# Mutating a nanobody against Chlamydia pneumoniae thioredoxin

A tryptophan, set just ahead of the active-site cysteines, is the most distinctive residue of this site on Chlamydia pneumoniae thioredoxin. The binder is a nanobody (VHH) of 122 residues. All structures and changes in binding described here are predictions from a computer model, not measurements.

Target sequence: MVKIISSENFDSFIASGLVLVDFFAEWCGPCRMLTPILENLAAELPHVTIGKINIDENSKPAETYEVSSIPTLILFKDGNEVARVVGLKDKEFLTNLINKHA

Starting design: DVQLVESGGGSVQAGGSLRLSCAASGRTSDIYIMAWFRQAPGKEREFVVAIILSGGIASYADSVKGRFTISVDNAKDTVYLQMNSLKPEDTAVYYCAALLYSSKSSADYDYWGLGTQVTVSS

Here is the predicted structure of the unmutated complex.
């Protein structure tokens, strides 16, 4: 299950383990297409935690990580950015990315 | 009220470039997002690109990423779409759209232009 996160819990959400964060907005067409892909990944890959954050409601994390395009996916390992992907990607691409850093 | 006028459409050969403009007038200070959509005959209208006018965060459809670039001239309340490496699949009517600050959590844009035709021949 993809968890909805906010500026207030962002740091604790990414603090430990392997965490993938989707930076999105409602006006972003590709962002809506990514949601079902991420739900499938969350169901299939128990070793990654997946969250999404709406940049219009939660601007600070996008500023901190210099997100200039959406969707952007950032993979964290124990609170540290280890990978970043801009734009819509399919399930196979994201699975390989996640497993590379597991 | 906001009015949007597109320009710059035309015909080019595959591999060519075009630059579209969308000029906004009226209550332009209320605009949060400017976007481009396109519609080919017999197909549903599809998202191409959007940008936050003040902040510059953009979103590109995967099919145009790397080939199309949106830019903003806030002094003229105008956005541009630079379209490079055009393909026959890019043939469509291109529409400019605007989303207001009051609607920023919506997927439904508030104002639309009448569109400009882009035709890419092989």

Numbering runs sequentially along each chain and follows no antibody scheme. In the starting model, binder residues I33, A50, I52 and L99 gather around the tryptophan, target W27. CDR2 runs alongside the target's S68–I70 loop, and framework residue F47 rests on target G29 and P30. Each variant is made from, and compared with, the reference: the best design up to that point.

## 1. I to G at position 57

Binder I57, in CDR2, packs against target I55, S68 and I70. With glycine in its place, the variant is predicted to bind far worse and is dropped. The model cannot place it reliably on the target. Removing the side chain probably empties a largely hydrophobic contact and loosens the backbone.

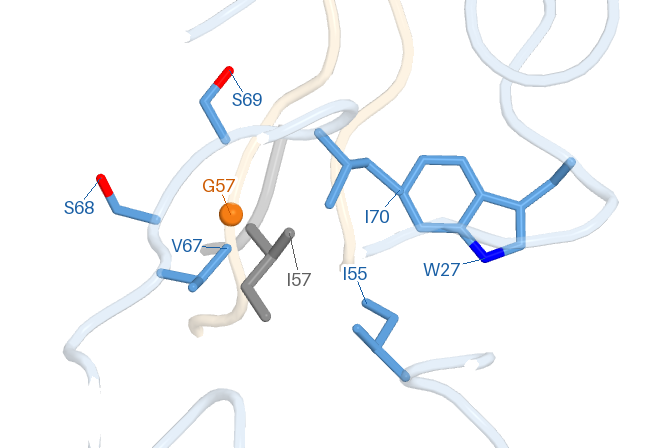
I to G at position 57, overlaid on the reference pose near target I55, S68 and I70, with the old side chain gray, the new residue orange and the target blue. Throughout, dashed lines are the polar contacts of just the one model drawn; the text goes by what most predictions agree on, which may be fewer bonds.

## 2. I to L at position 57

Leucine, an isomer of isoleucine, now replaces the same residue against target I55, S68 and I70. This variant comes out far behind in the prediction and is not kept. No dependable pose emerges. Since size and hydrophobicity hardly change, the branching of the side chain may be what matters.

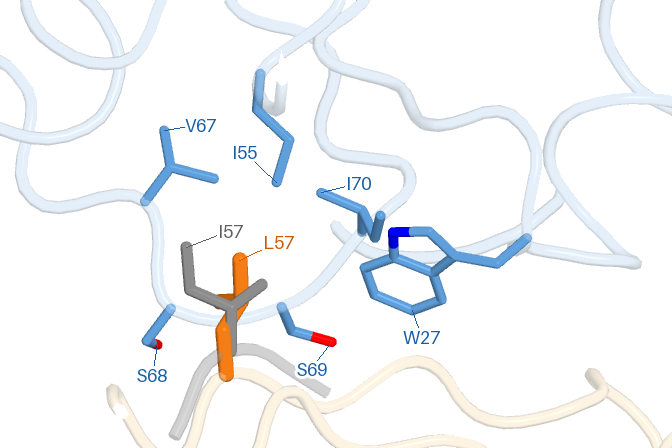
I to L at position 57, overlaid on the reference pose near target I55, S68 and I70.

## 3. S to L at position 59

Binder S59, in CDR2, lies against target C28 and I70 and hydrogen-bonds to the I70 backbone. The leucine variant is predicted to bind far worse and is set aside. Its placement is uncertain, but leucine has no hydroxyl for that bond and is probably too bulky for the space.

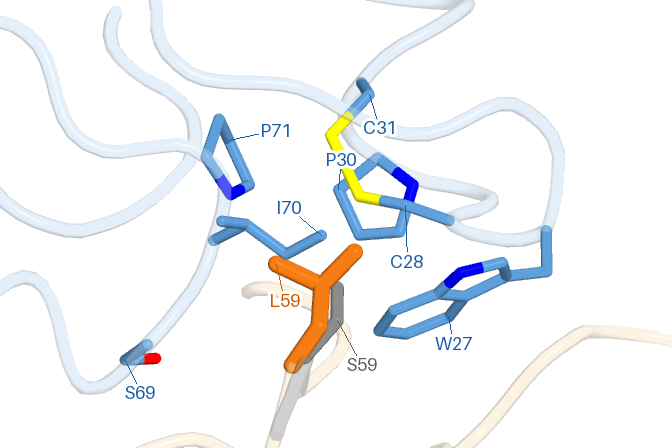
S to L at position 59, overlaid on the reference pose near target C28, I70 and P71.

## 4. G to Y at position 56

Binder G56, also in CDR2, only grazes target S68. Tyrosine here falls far behind in the prediction, so the reference stands. The model finds no convincing complex, and the contacts offer no explanation. The loop may need a backbone conformation that glycine adopts more easily.

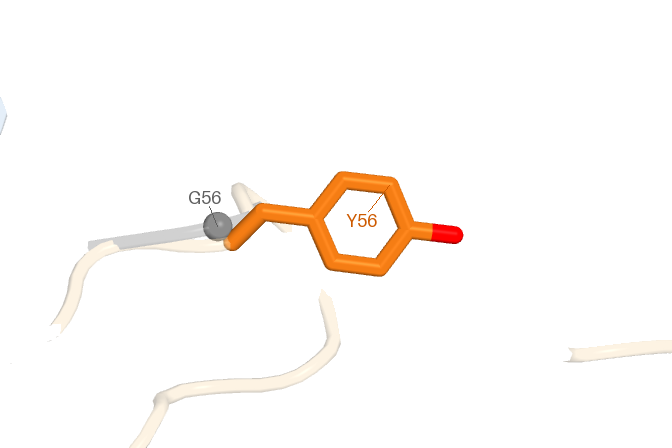
G to Y at position 56, overlaid on the reference pose, with no target residue near enough to be drawn.

## 5. A to L at position 58

Binder A58, in CDR2, pairs backbone to backbone with target S68 and I70, and its backbone also hydrogen-bonds to S69. The leucine variant is predicted to bind better and becomes the reference. L58 keeps those bonds and adds packing on S69, while binder S105 gains a hydrogen bond to target E57. The longer side chain plausibly covers more surface without disturbing the pairing.

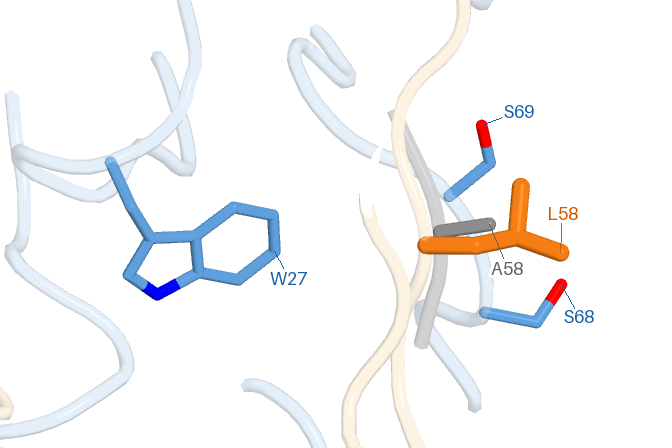
A to L at position 58, with target W27, S68 and S69.

## 6. S to D at position 59

Aspartate replaces the serine that touches target C28 and bonds to the I70 backbone. The variant is predicted to bind far worse and is discarded. It has no reliable pose. A charge is probably costly to bury here, and together with the leucine result this suggests a tight space suited to a small, neutral, polar residue.

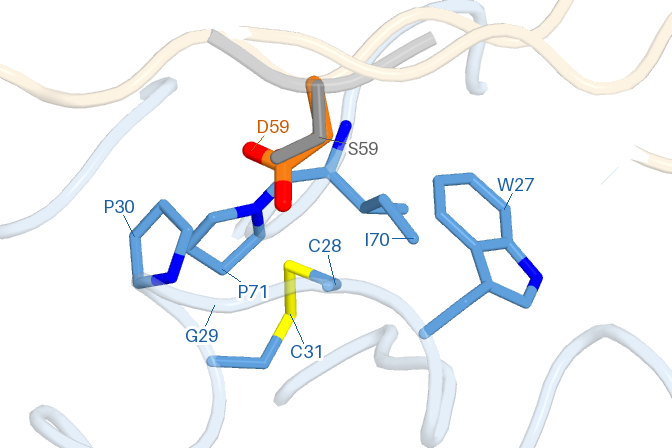
S to D at position 59, overlaid on the reference pose near target C28, P30 and I70.

## 7. L to F at position 99

Binder L99, in CDR3, packs against target W27. Phenylalanine leaves the variant far behind in the prediction, and leucine stays. The binding arrangement is unresolved. Aromatic rings often pack well on tryptophan, but this position may lack room for a rigid ring.

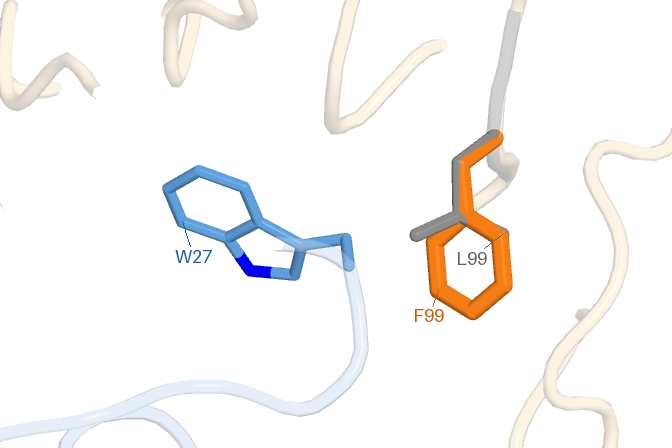
L to F at position 99, overlaid on the reference pose beside target W27.

## 8. I to F at position 33

Binder I33 meets target W27 from CDR1. With phenylalanine, the variant is predicted to bind far worse and is not carried forward. Again the model settles on no trustworthy pose, and crowding around the tryptophan is a likely cause.

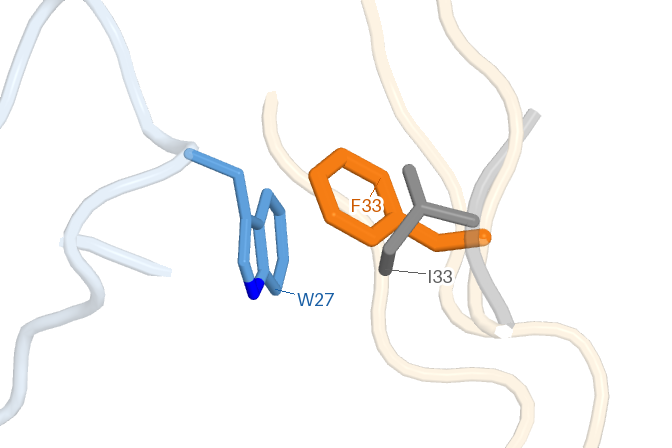
I to F at position 33, overlaid on the reference pose beside target W27.

## 9. K to R at position 104

Binder K104, in CDR3, makes only glancing contact with target W27 and D56. The arginine variant comes out ahead in the prediction and takes over as the reference. R104 touches the same residues just as lightly, so the contacts do not account for the gain.

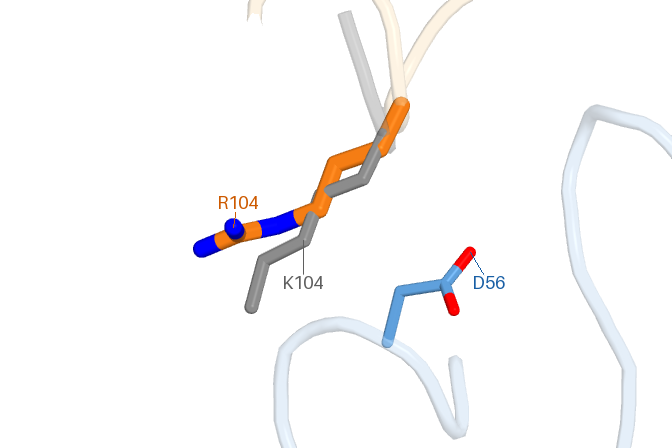
K to R at position 104, with target D56.

## 10. I to L at position 57

Leucine again replaces the isoleucine that packs on target I55, S68 and I70, now in a binder carrying L58 and R104. The variant is predicted to bind far worse, and I57 remains. This time a pose is available: L57 keeps S68 and I70 but trades I55 for W27, and binder Y109 also gains packing on W27. The shift suggests that isoleucine's shape fills the space by target I55 in a way leucine cannot.

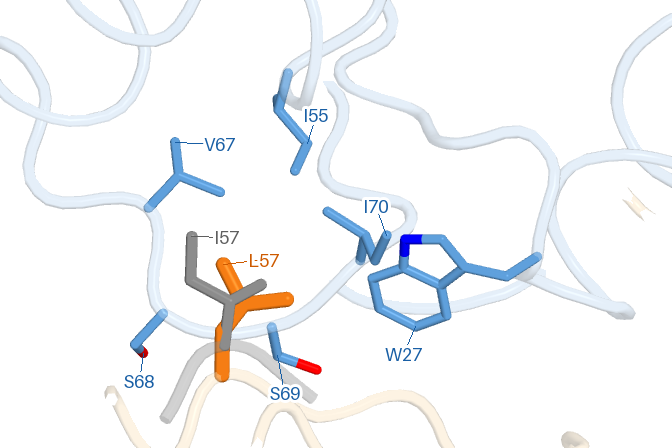
I to L at position 57, with target W27, I55, S68 and I70.

## 11. I to R at position 52

Binder I52, in CDR2, packs on target W27. Arginine puts the variant ahead in the prediction, making it the new reference. R52 still lies against W27 and adds a salt bridge to target D56. Elsewhere, binder I57 gains contact with W27, and binder D62 loses its packing on target L88. Arginine seems suited to this spot because its long side chain can rest on the ring while its charged tip reaches the acid.

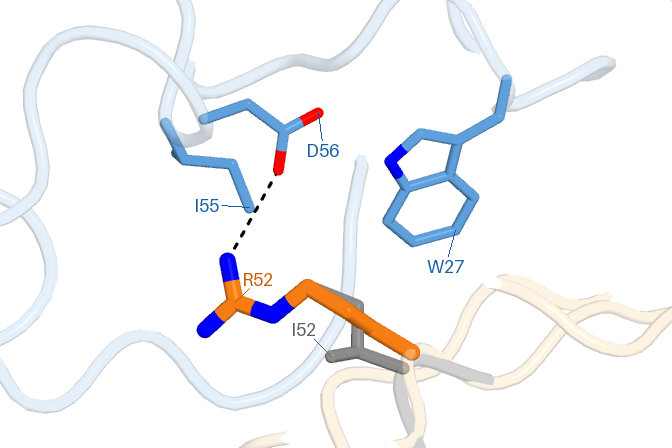
I to R at position 52, with target W27, I55 and D56.

## 12. R to Y at position 52

Tyrosine replaces the arginine that packs on target W27 and pairs with D56. The variant is predicted to bind worse, so arginine is retained. Y52 keeps the W27 contact but offers D56 only a neutral hydrogen bond. Binder I57 also shifts from W27 to S68, and L58 regains packing on S69. Losing the complementary charge is the likeliest reason for the decline.

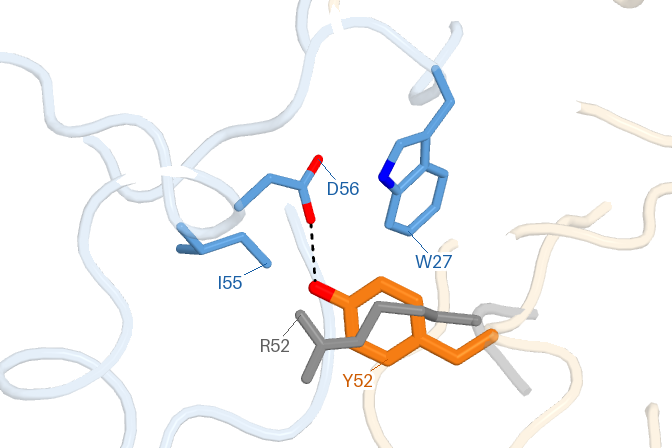
R to Y at position 52, with target W27, I55 and D56.

## 13. L to H at position 58

In the current reference, the backbone of binder L58 hydrogen-bonds to target S68, S69 and I70. The histidine variant comes out about level in the prediction, and leucine is kept. H58 preserves those bonds, adds one to the S68 backbone and packs on S69. However, binder R52 loses its W27 packing and D56 salt bridge, and I57 trades target I55 for S68. Gains and losses may cancel, which also cautions against treating the salt bridge as indispensable.

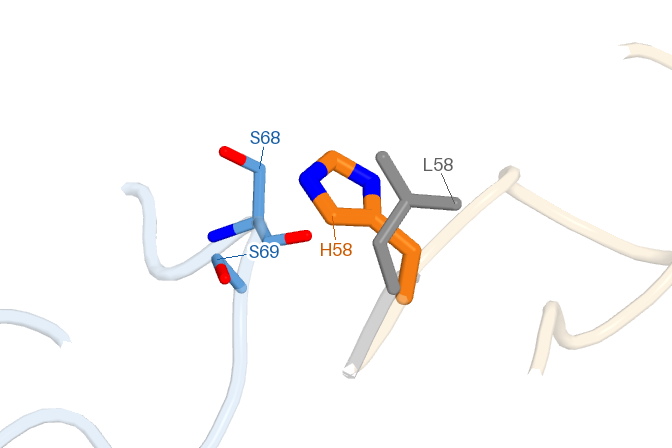
L to H at position 58, with target S68 and S69.

## 14. I to V at position 33

Valine shortens the CDR1 isoleucine that packs on target W27 by one carbon. The variant is predicted to bind better and is adopted as the reference. V33 maintains the contact, and binder I57 regains packing on target S68. A smaller side chain may let the tryptophan seat more comfortably, consistent with the phenylalanine result.

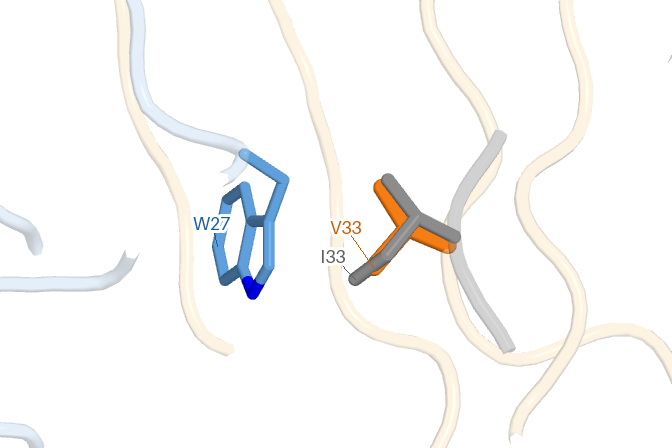
I to V at position 33, with target W27.

## 15. S to D at position 106

Binder S106, in CDR3, brushes target E26 and W27. With aspartate, predicted binding is essentially unchanged, and serine stays. D106 is equally peripheral, so its charge is probably solvated well enough to matter little, even near E26.

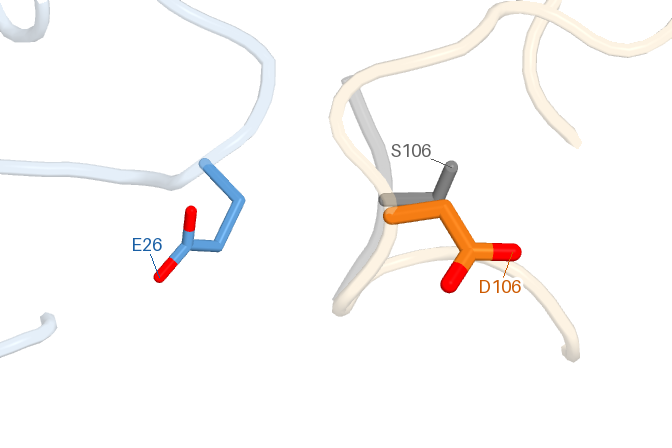
S to D at position 106, with target E26.

## 16. V to M at position 33

Methionine replaces the valine lying against target W27. This variant ends up far behind in the prediction and is dropped. The model gives no credible placement. Even a flexible side chain appears too long here, matching the preference for valine over isoleucine and isoleucine over phenylalanine.

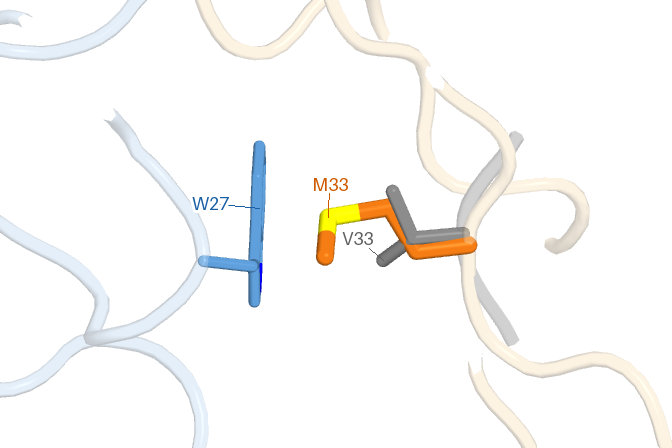
V to M at position 33, overlaid on the reference pose beside target W27.

## 17. R to Y at position 52

Tyrosine again replaces the arginine that contacts target W27 and D56, now alongside V33. The variant is predicted to bind worse, and the reference holds. Y52 packs on W27 but forms no bond to D56. In both backgrounds, ring packing appears not to make up for the lost positive charge.

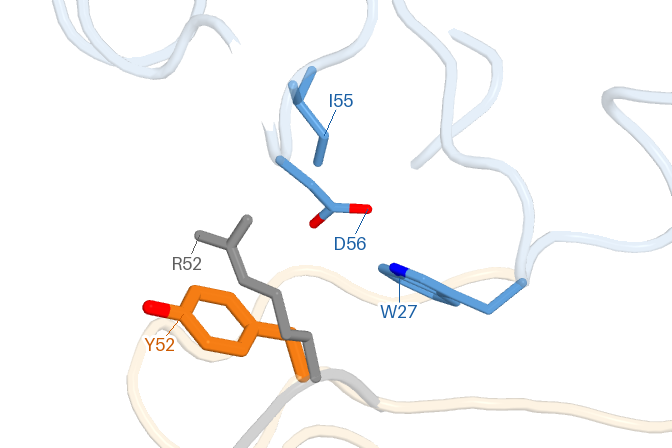
R to Y at position 52, with target W27, I55 and D56.

## The best design

The best design carries four mutations: I to V at position 33, I to R at position 52, A to L at position 58 and K to R at position 104. It is predicted to bind far better than the starting design, and its interface is modelled with confidence. The added L58 packing on target S69 is absent from this last model, so the reason for that mutation's gain remains uncertain.

Final sequence: DVQLVESGGGSVQAGGSLRLSCAASGRTSDIYVMAWFRQAPGKEREFVVAIRLSGGILSYADSVKGRFTISVDNAKDTVYLQMNSLKPEDTAVYYCAALLYSSRSSADYDYWGLGTQVTVSS

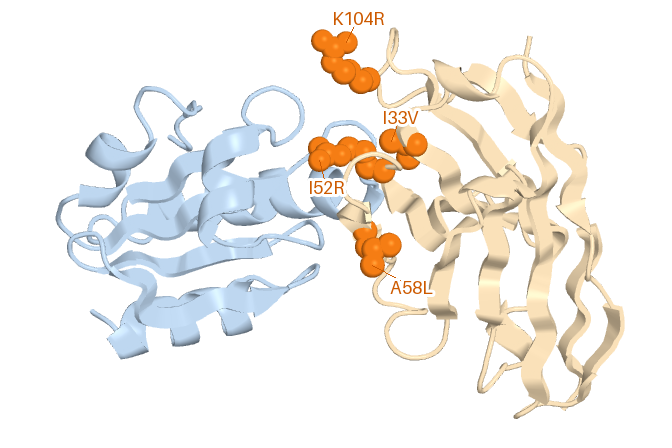
The whole final complex, with the target pale blue, the binder pale orange and the side chains that differ from the start as orange spheres.

## What this target wants from a binder

The predictions favor a close, uncrowded fit around target W27, supplied by binder V33, A50, R52 and L99. Position 33 does best with a small, branched hydrophobic residue, and position 99 with leucine rather than phenylalanine. At position 52 they favor arginine, which can both pack on W27 and pair with target D56. Arginine is also preferred to lysine at position 104, for no evident structural reason.

Along the target's S68–I70 loop, the predictions favor backbone pairing through position 58, where leucine and histidine do about equally well. Its neighbors appear stricter: glycine at 56, isoleucine at 57 and a small, neutral hydrogen-bonding serine at 59. Binder Y32 on target D56, F47 on G29 and P30, K65 on the V86 backbone and Y109 on the W27 backbone complete the interface, though none is tested by mutation.

The changes predicted to be most costly, and so the ones to avoid, are added bulk at 33, 56 or 99, bulk or negative charge at 59, and removal or reshaping of the side chain at 57.